# Shaping a minibinder against a Pseudoclavibacter oxidoreductase

The surface this binder covers on the NADPH-dependent oxidoreductase from Pseudoclavibacter combines arginine-rich loops with helices bearing aromatic side chains. The binder is a small helical protein of 66 residues.

Target sequence: MTDAIPPAPPQPTRDELVAALRTRYGTDDVTPFDAVTPTILHQLRHRSVRRFSDRPVTEDELRAILTAAQAASTSSNQTSWSVIVVRDQAHKEELKPLIGDQTFIDKAPVLLFWVVDLHRFHLLADRAGVPAAATELLEATLVGFVDAALAAQNAAVAAESLGLGITYIGGARNHPEETAASLGLPPNAAVAFGMTLGWPSPTDRARIRPRPAPAMVVHHERYDDARMLPELDAFATRTNAFFAAYGRDFDWVAYITDHFRDYHDLHGRERLREALTALGLPSR

Starting binder: DLLDELFPDPETADLRKDFLKFLKENDGWNSKLTYEELRSWFRSQPLGDKISDDDIEYFYNEVFVL

All structures and outcomes here are computed predictions, and none comes from an experiment. Each round makes one or two replacements in the best design so far.

## Tyr58 to Asp

Binder Tyr58 rests against target Arg51 and hydrogen-bonds to Asp204 and the backbone of Arg205 and Ala206. Suppose it becomes Asp: what happens to binding?

Probably little changes, and Tyr stays. Asp forms a salt bridge with target Arg51 but gives up the hydrogen bonds, so gains and losses may cancel.

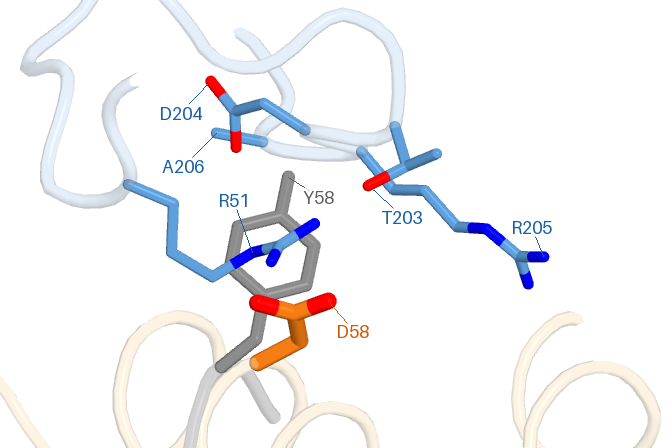
Binder Tyr58 (gray) to Asp (orange), with target residues including Arg51 and Asp204 in blue. In every panel, a dashed line is a polar contact in that particular model; the text counts only contacts that most of the models share.

## Asp27 to Gly

Binder Asp27 forms a salt bridge with target Arg248. Does replacing it with Gly weaken binding?

No, predicted binding strengthens, and Gly27 is carried forward. The backbones of binder Gly27 and Gly28 now hydrogen-bond to that arginine, and binder Trp29 reaches target Phe250. Removing the side chain may let the main chain settle closer.

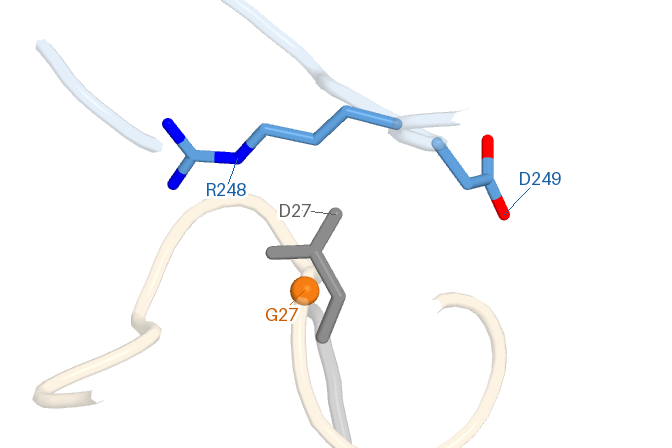
Binder Asp27 to Gly, beside target Arg248 and Asp249.

## Val65 to Asp

Binder Val65 touches target Gln102, and its backbone hydrogen-bonds to target Arg209. Is Asp likely to strengthen binding?

No, it probably weakens it greatly. The binder has no reliable modelled position, so contacts cannot explain why, though partly burying a charge could be costly.

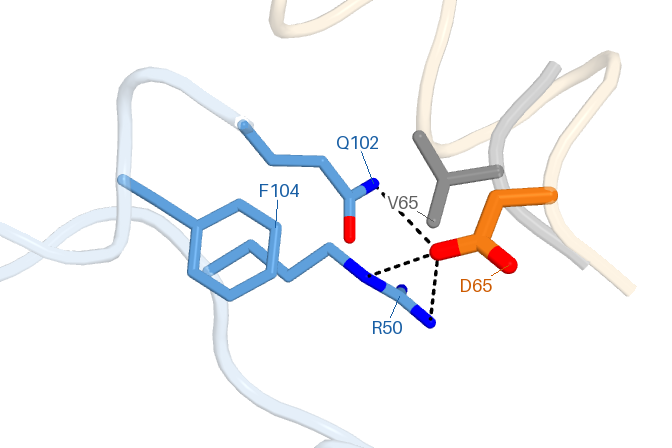
Binder Val65 to Asp, near target Arg50, Gln102 and Phe104.

## Leu3 to Trp and Glu62 to Trp

Binder Leu3 lies against target Tyr246, while binder Glu62 meets target Ala206 and Arg209. With Trp at both positions, where does the variant stand?

Far behind the best design so far in predicted binding, with its placement uncertain. Either large ring might crowd the interface, but their effects cannot be separated.

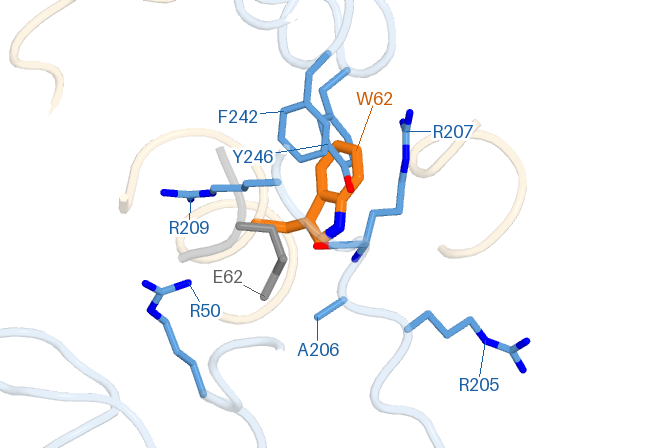
Binder Glu62 to Trp, laid onto the earlier design's pose near target Ala206, Arg209 and Tyr246.

## Val63 to Tyr

Binder Val63 nestles against target Tyr246 and Arg248. If Tyr takes its place, what happens to binding?

It would probably weaken sharply. No dependable arrangement emerges, perhaps because a spot that suits compact valine accommodates a ring poorly.

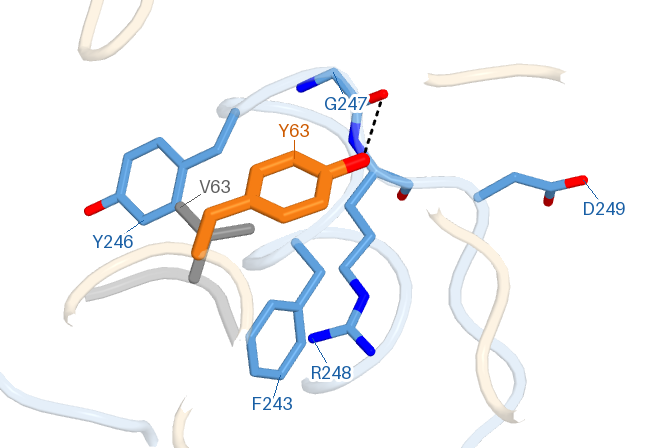
Binder Val63 to Tyr, beside target Tyr246 and Arg248.

## Gly28 to Lys and Val63 to Tyr

Binder Gly28 hydrogen-bonds through its backbone to target Arg248, which binder Val63 also touches. Does combining Lys28 with Tyr63 weaken binding?

Yes, the predicted loss is large. Lys28 only grazes the target. Tyr63 adds a hydrogen bond to the backbone of target Gly247, but binder Leu3, Leu23 and Phe64 lose contacts, suggesting a displaced interface. Tyr63 alone already fares badly, so the lysine's share is unclear.

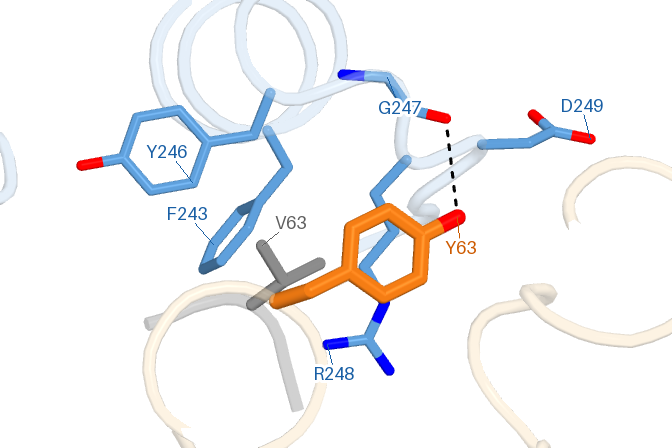
Binder Val63 to Tyr, with target Tyr246, Gly247 and Arg248.

## Asp1 to Ala and Leu2 to Ile

Binder Asp1 just brushes target Ala245, and binder Leu2 leans on target Tyr246. Are Ala1 and Ile2 together likely to strengthen binding?

No, they probably weaken it a great deal, and the modelled placement becomes unreliable. Isoleucine branches nearer the backbone and may fit this helix poorly, but neither replacement is tested alone.

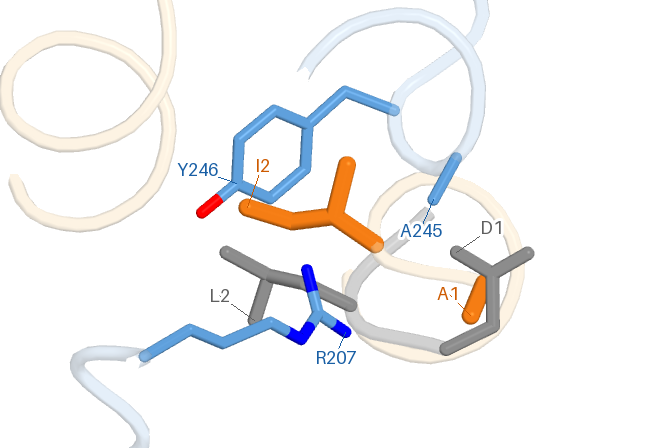
Binder Asp1 to Ala and Leu2 to Ile, near target Arg207, Ala245 and Tyr246.

## Asn61 to Gln

Binder Asn61 touches target Arg50 and hydrogen-bonds to target Thr103. Where does a Gln variant stand?

Far behind in predicted binding, without a trustworthy pose. Gln keeps the amide but adds a carbon, which suggests that reach matters here.

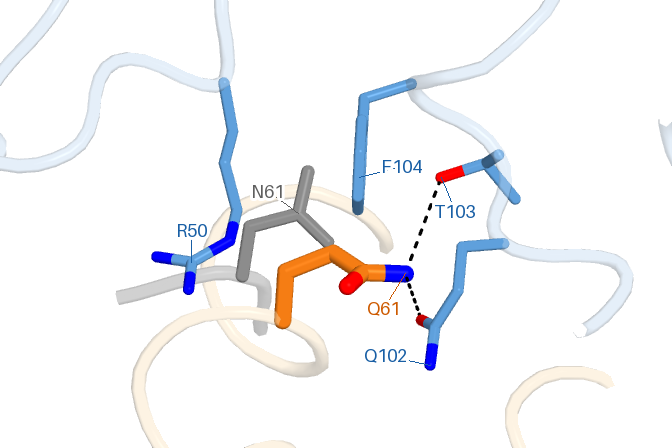
Binder Asn61 to Gln, beside target Arg50 and Thr103.

## Phe64 to Tyr

Binder Phe64 sits against target Arg248. Suppose it becomes Tyr: how does binding respond?

It would likely fall steeply. The complex is too uncertain to show why, though the added hydroxyl may lack room or a partner.

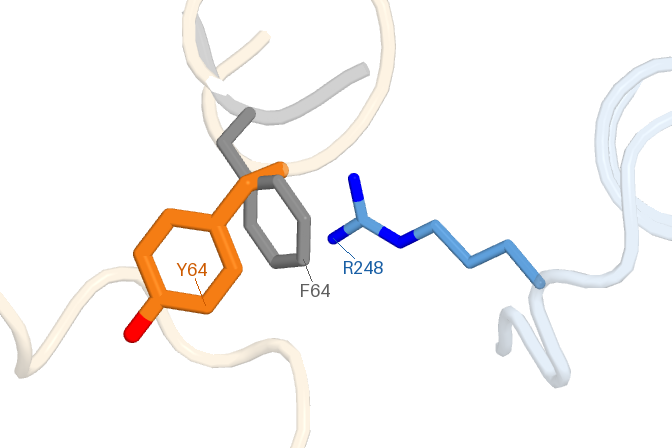
Binder Phe64 to Tyr, next to target Arg248.

## Asn61 to Trp

Binder Asn61 still contacts target Arg50 and Thr103. Does Trp here weaken binding?

Yes, severely, according to the prediction, which finds no convincing placement. Both larger residues fare badly, so space at this position may be tight.

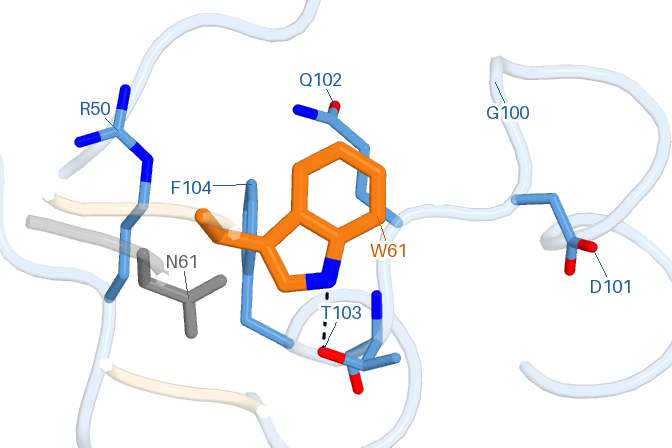
Binder Asn61 to Trp, among target Arg50, Gln102, Thr103 and Phe104.

## Glu62 to Lys

Binder Glu62 lies against target Ala206, with its backbone bonded to target Arg209. Is reversing its charge with Lys likely to strengthen binding?

No, it probably weakens it drastically, and the pose is uncertain. Repulsion from the target's nearby arginines is a plausible cause.

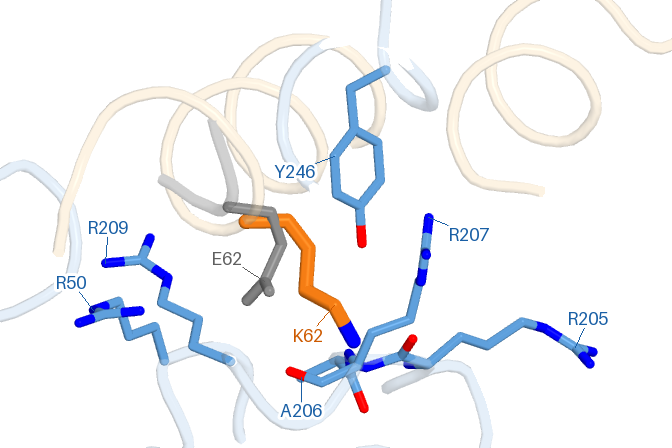
Binder Glu62 to Lys, laid onto the earlier design's pose near target Arg50, Arg207 and Arg209.

## Tyr58 to His and Phe59 to Tyr

Binder Tyr58 contacts target Arg51 and the loop from Asp204 to Ala206, while binder Phe59 touches target Tyr246. Where does a variant with His58 and Tyr59 stand?

Ahead in predicted binding, so both replacements are kept. His58 retains a hydrogen bond to the backbone of target Arg205, and Tyr59 adds one to the backbone of target Tyr246 while preserving the packing. That bond may help, but neither replacement can take sole credit.

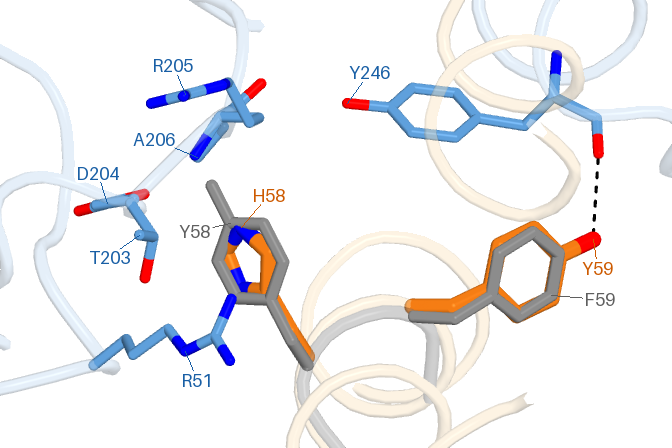
Binder Tyr58 to His and Phe59 to Tyr, with target Arg51, Arg205 and Tyr246.

## Trp29 to Tyr

Binder Trp29 covers target Phe250, Asp251, Ala254, Tyr255 and Asp258. What would Tyr here do to binding?

Probably very little, and Trp stays. Tyr touches the same residues, so either aromatic side chain seems adequate.

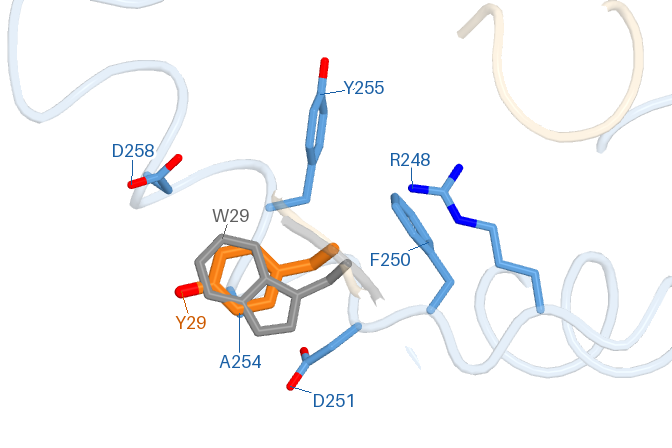
Binder Trp29 to Tyr, against target Phe250, Ala254 and Tyr255.

## Glu62 to Lys, alongside His58 and Tyr59

In the best design so far, binder Glu62 forms a salt bridge with target Arg50 and touches target Ala206. Does Lys weaken binding in this setting?

Yes, predicted binding drops. Lys reaches target Arg207 and Tyr246, but the salt bridge disappears and binder His58 loses its hydrogen bond to target Arg205. Again, a positive charge seems ill-suited to these arginines.

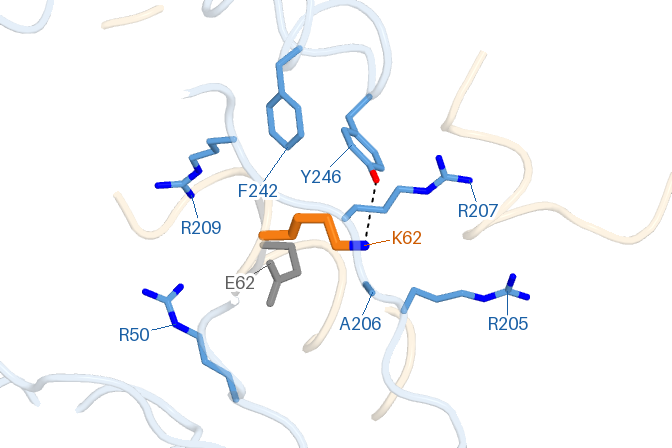
Binder Glu62 to Lys, near target Arg50, Arg207 and Tyr246.

## His58 to Gln

Binder His58 touches target Arg51 and Asp204 through Ala206, hydrogen-bonding to the Arg205 backbone. Is Gln likely to strengthen binding?

Yes, likely, and it is carried forward. Gln keeps that hydrogen bond, while binder Glu62 trades its salt bridge for hydrogen bonds to target Tyr246 and the Arg207 backbone, escaping the like charge of target Asp204. The benefit may come from this neighbouring rearrangement.

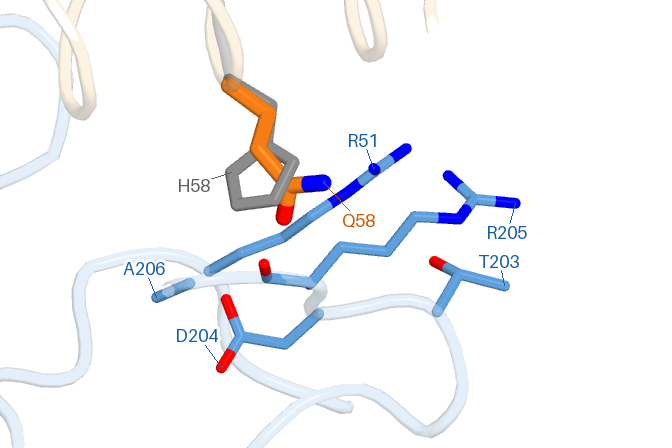
Binder His58 to Gln, beside target Arg51, Asp204 and Arg205.

## Glu5 to Met and Asp55 to Tyr

Binder Glu5 and Asp55 form salt bridges with target Arg207 and Arg51, respectively. Where do Met5 and Tyr55 leave the variant?

Behind the best design so far in predicted binding. Met5 rests on target Arg205, and Tyr55 hardly reaches target Arg51. Losing the charge pairs probably hurts, though their separate effects are unknown.

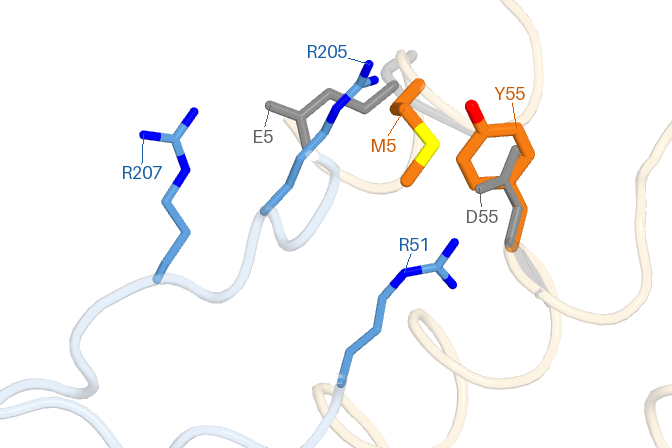
Binder Glu5 to Met and Asp55 to Tyr, with target Arg51, Arg205 and Arg207.

## Asp54 to Leu

Binder Asp54 makes only glancing contact with target Arg51. Suppose it becomes Leu: what happens to binding?

Probably little, and Asp stays. Leu merely skims target Arg51 and Lys107, suggesting a peripheral position, although binder Gln58 loses its hydrogen bond to target Arg205.

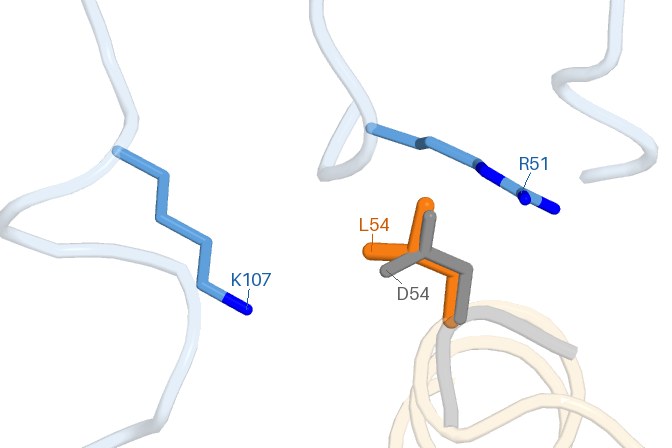
Binder Asp54 to Leu, near target Arg51 and Lys107.

## What this target wants from a binder

The best design overall carries Asp27 to Gly, Tyr58 to Gln and Phe59 to Tyr. It is predicted to bind far better than the start, with a confidently modelled interface.

Final binder: DLLDELFPDPETADLRKDFLKFLKENGGWNSKLTYEELRSWFRSQPLGDKISDDDIEQYYNEVFVL

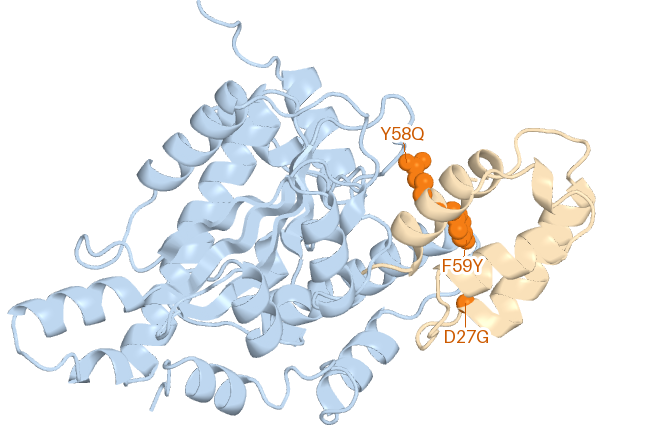
The final complex, with the target pale blue, the binder pale orange and side chains that differ from the start as orange spheres.

The predictions favor an interface built around the binder's fourth helix and tail: Gln58 and Tyr59 hydrogen-bonding to target backbone, a short amide at 61, Glu at 62, and nonpolar Val63, Phe64 and Val65. Binder Leu66, never varied, rests among target Phe243, Phe250 and Tyr255.

Elsewhere on the binder, they favor Gly27, with backbone presented to target Arg248, and an aromatic residue at 29. Paired replacements also suggest keeping binder Leu2 and Leu3 against target Tyr246, and acids at 5 and 55 facing the target's arginines.

They disfavor larger side chains at binder positions 61 and 63, a positive charge at 62, an added hydroxyl at 64 and an acid at 65. Even on this arginine-rich surface, a salt bridge is not always the preferred contact: at 27 and 58, the best predicted design uses uncharged residues and hydrogen bonds involving backbone.